Q: The target is a DUF2789 family protein from Gammaproteobacteria: MLHACKPVCSPSQYPGLPPALFEQLGLPAGAADIEYFIANHRLADGEHLHEAEFWTPQQAGFLRDGLAEDANWADAIDELNVRLSA

The starting nanobody, numbered sequentially, is: QVQLQESGGGLVQAGGSLRLSCAASGSIIEGHSMGWYRQAPGKEREFVATILRSGRLLYADSVKGRFTISRDNAKNTVYLQMNSLKPEDTAVYYCAVLVLEDPRHYIYRRYWGQGTQVTVSS

A: All structures and binding effects here come from computation, not measurement.

Q: What does R53E + R56Q do to the starting binder, the first reference?

A: It gives a large predicted loss. In CDR2, R53 forms a salt bridge with target D78, and R56 with target D75 and E79. The mutant has no reliable pose, plausibly because this acidic patch loses two positive partners and faces a new negative charge.

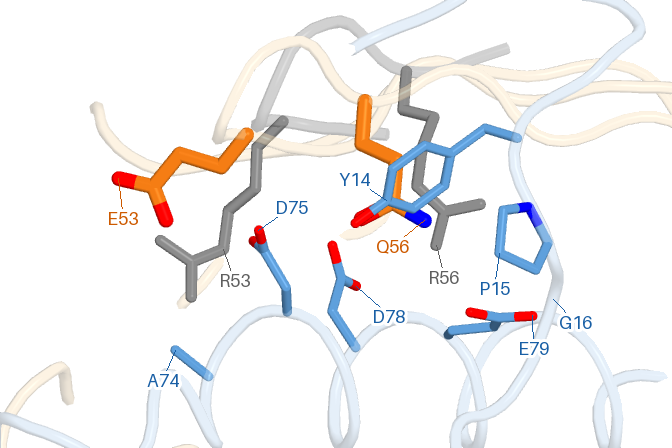
R53E + R56Q near target D75, D78 and E79, with old side chains gray, new ones orange and the target blue. Dashes in these pictures mark polar contacts in a single prediction; some don't hold up in repeat predictions, and the text doesn't count them.

Q: And H105F, in CDR3?

A: It is predicted to be neutral, so the reference stays. Phenylalanine keeps histidine's contact with target R64 and D65 but loses the hydrogen bond to D65, which therefore seems dispensable.

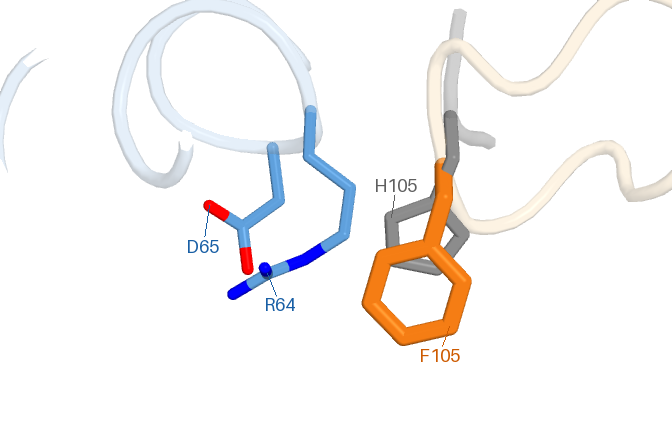
H105F beside target R64 and D65.

Q: How does S54H + Y106M fare?

A: It is a far poorer predicted binder. Binder S54 hydrogen-bonds to target D75, while Y106 lies against target L63, R64, G66, A74 and I77. The mutant finds no dependable placement, and either mutation could be responsible.

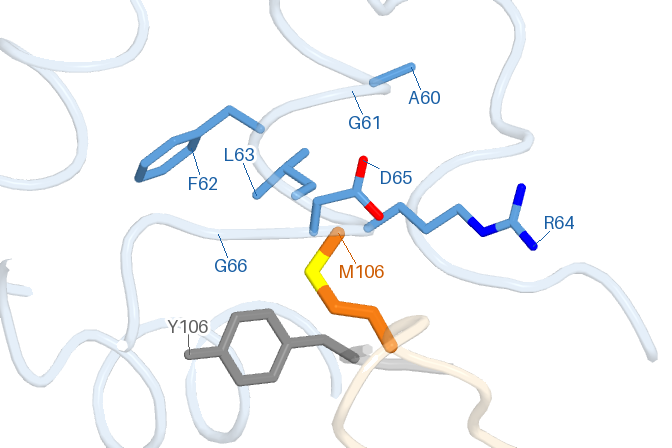
Y106M laid onto the reference pose, near target L63 to G66.

Q: What about Y106T + Y108F?

A: It is predicted to bind worse. The smaller T106 reaches target L63, L67 and A74 but loses tyrosine's backbone hydrogen bond with R64. F108 rests against target I77, D78 and N81, lacking the hydroxyl that bonded to D78. Both losses may matter.

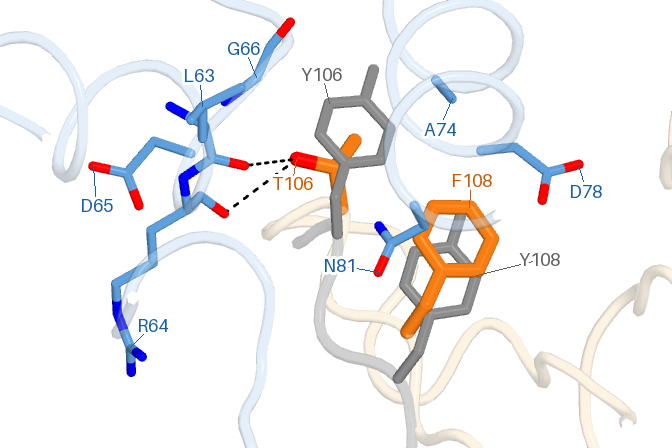
Y106T + Y108F with target R64, A74, D78 and N81.

Q: And L58N + H105A?

A: The pair is predicted to be deleterious. Binder position 58 trades packing against target E79 for a hydrogen bond, while A105 only grazes target R64 and D65. Since phenylalanine is tolerated at 105, lost bulk may contribute.

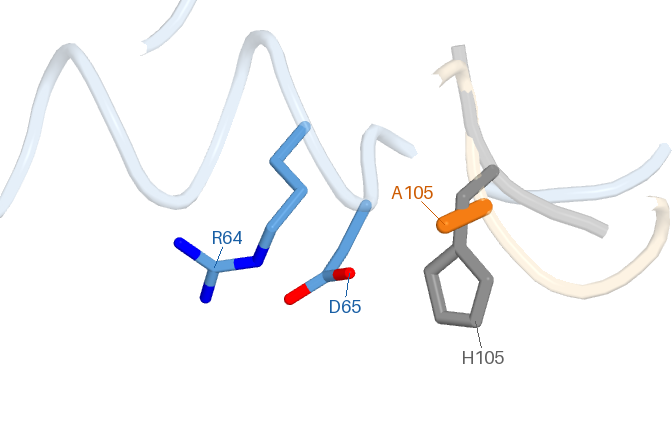
H105A beside target R64 and D65.

Q: What happens with R104Q + Y106H?

A: This candidate is less likely to bind, by the model. Neither residue at 104 holds steady contact with the target. H106 hydrogen-bonds to target D65 but leaves A74 and I77, and binder H105 loses its own bond to D65, suggesting an unfavorable shift of the loop.

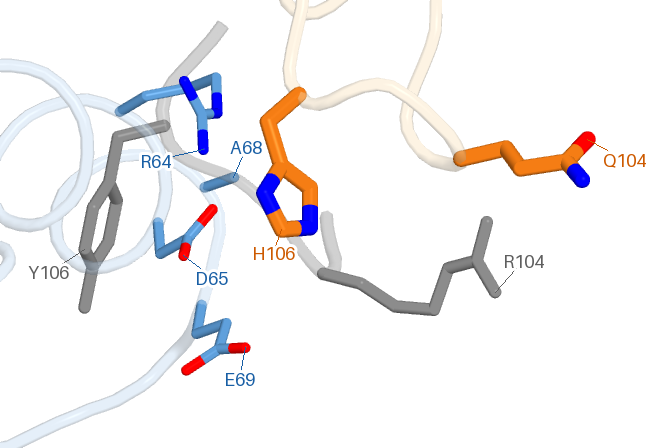
R104Q + Y106H with target R64, D65, A68 and E69, the old binder laid onto the new pose.

Q: What about R53N + L58V?

A: It is a predicted gain and becomes the reference. N53 replaces the salt bridge to target D78 with a backbone hydrogen bond, and binder S33, in CDR1, now bonds to D78 too. V58 still touches target E79. A smaller residue at 53 may let D78 settle closer, though neither mutation is tested alone.

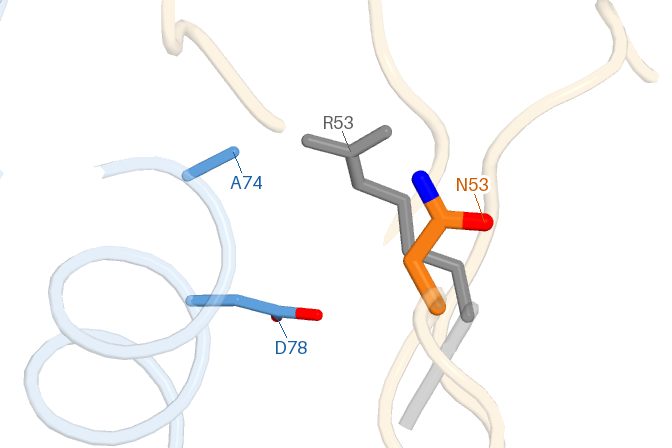
R53N near target A74 and D78.

Q: What does R56L do?

A: It is predicted to bind far worse. Leucine cannot make arginine's salt bridges to target D75 and E79, and no convincing pose remains. This single mutation points to a need for positive charge here, and R56Q may likewise explain the first candidate.

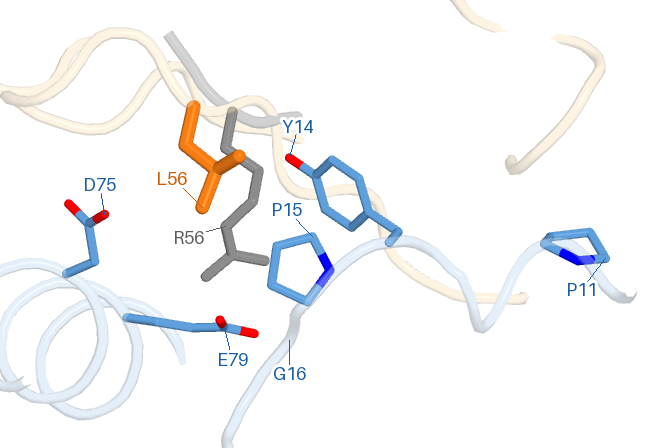
R56L near target D75 and E79.

Q: And S33R + R110K?

A: The predicted loss is large. Binder S33 bonds to target D78, and R110 to the backbone of target A44 and E47. The mutant's pose is uncertain. Arginine may crowd position 33, or lysine may fail to reproduce arginine's spread of hydrogen bonds.

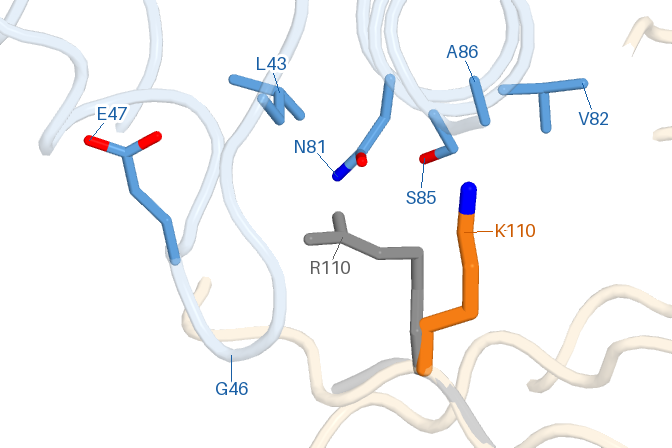
R110K laid onto the reference pose, near target L43, E47 and S85.

Q: How does I107R fare?

A: It is much less likely to bind, by the model. Isoleucine nestles against target H48, H50 and R64, whereas arginine keeps only the histidines. The site seems to prefer a hydrophobic side chain that also reaches R64.

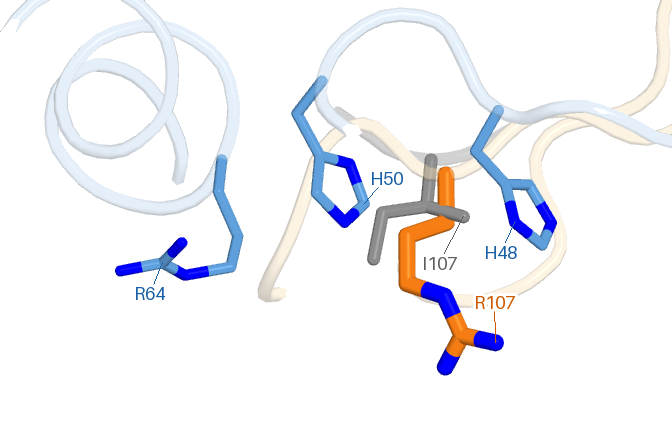
I107R with target H48, H50 and R64.

Q: What about T50L + Y106N?

A: It is a much poorer predicted binder. L50, like threonine, touches target V82. N106 hydrogen-bonds to the backbone of target L63 and R64 but loses G66 and A74. Polar bonds may not replace the ring's broad contact, although L50 could also contribute.

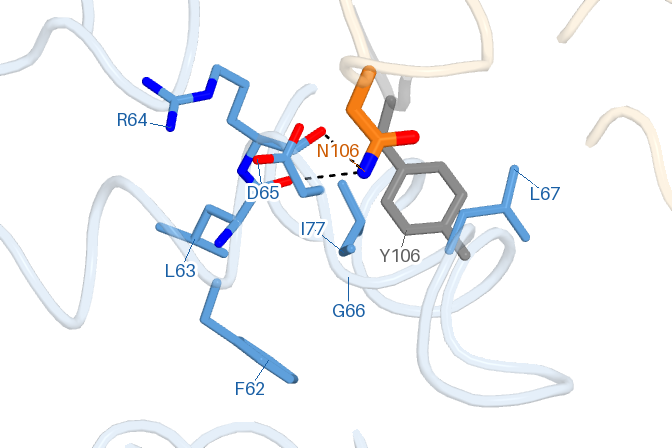
Y106N near target L63, R64 and I77.

Q: And L98H?

A: It is predicted to bind better and becomes the reference, keeping N53 and V58. In CDR3, leucine touches target N81 and V82; histidine keeps V82 and adds a hydrogen bond to target S85. Binder R45 also regains a salt bridge to target D45. This partly polar helix surface seems to suit a residue that both packs and bonds.

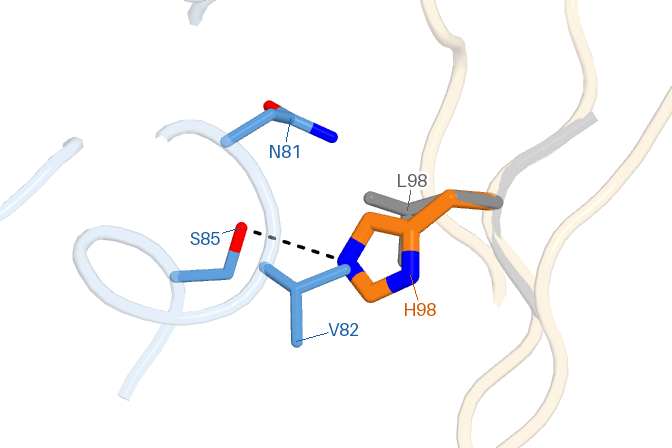
L98H with target N81, V82 and S85.

Q: What does L52V + Y108A do?

A: It brings a large predicted loss. V52 keeps target D78 but no longer reaches E79. A108 gives up tyrosine's packing against target D78 and N81, leaving only glancing contact. Shrinking both probably leaves this helix poorly covered.

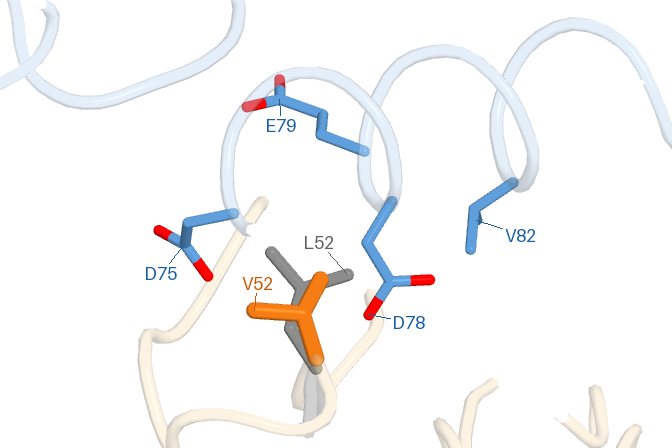
L52V near target D78 and E79.

Q: What about H98L + I107G?

A: The pair is predicted to be strongly deleterious. Restoring leucine removes the bond to target S85, undoing the predicted gain from H98. Glycine loses target H50 and R64 and may loosen CDR3, where binder H105 also loses R64 and D65.

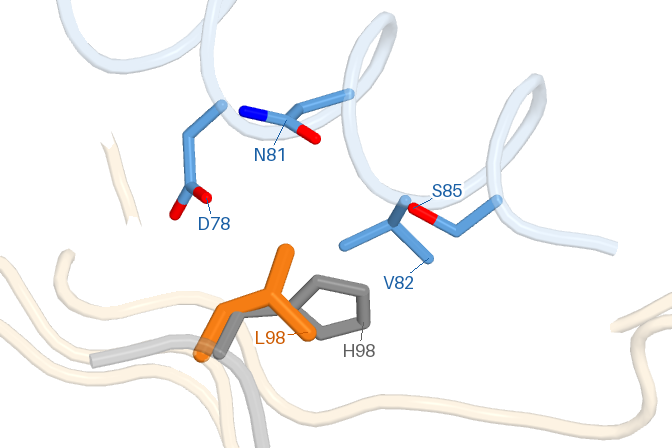
H98L with target N81, V82 and S85.

Q: And I107D + R110V?

A: It is a poorer predicted binder. D107 touches target H48 and hydrogen-bonds to H50, but loses R64. V110 drops arginine's bonds to target A44, E47 and S85, presumably being too short and nonpolar. Their separate effects are unresolved.

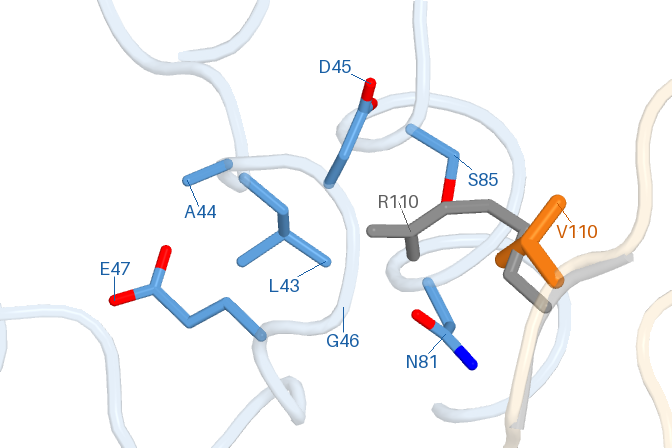
R110V near target A44, E47 and S85.

Q: How does S33A + T50R fare?

A: It is predicted to bind far worse, with no trustworthy pose. Alanine removes the hydroxyl that bonds to target D78, and arginine puts a long, charged chain where threonine meets target V82. Either could disrupt the fit.

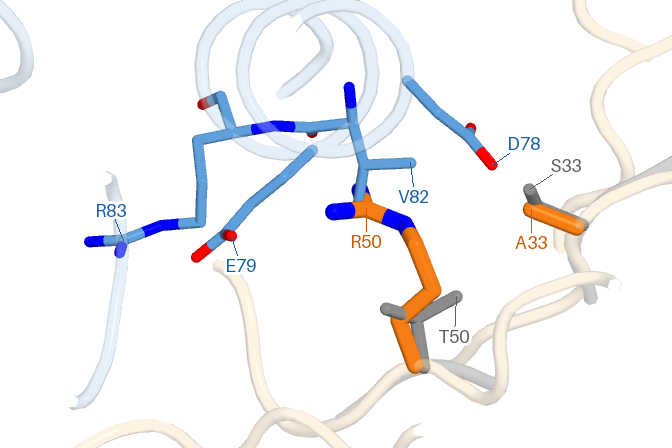
S33A + T50R laid onto the reference pose, near target D78 and V82.

Q: Which design is best overall?

A: The one carrying R53N + L58V + L98H. It is a far better predicted binder than the start, with a moderately confident interface.

Its sequence is: QVQLQESGGGLVQAGGSLRLSCAASGSIIEGHSMGWYRQAPGKEREFVATILNSGRLVYADSVKGRFTISRDNAKNTVYLQMNSLKPEDTAVYYCAVHVLEDPRHYIYRRYWGQGTQVTVSS

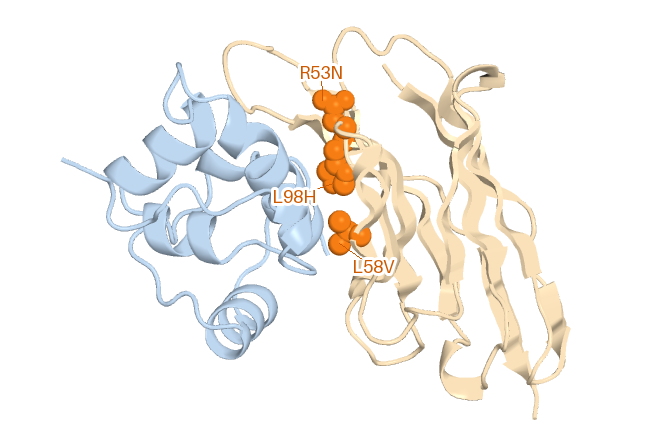
The final complex, with the target pale blue, the binder pale orange and mutated side chains as orange spheres.

Q: What does this target want from a binder?

A: The predictions most clearly favor positive R56 facing target D75 and E79, hydrophobic I107 against target H48, H50 and R64, and H98 bonding to target S85. Binder position 105 accepts either histidine or phenylalanine.

Paired mutations suggest, less firmly, keeping large aromatics at binder 106 and 108, leucine at 52, arginine at 110, small polar residues at 33, 50 and 54, and N53 with V58. The framework's Y37, F47, E44 and R45 also contact the target but are untested.

The predictions argue against removing the charge at 56, placing charge or glycine at 107, and shrinking the side chains that cover the target's helices at 52, 106 and 108.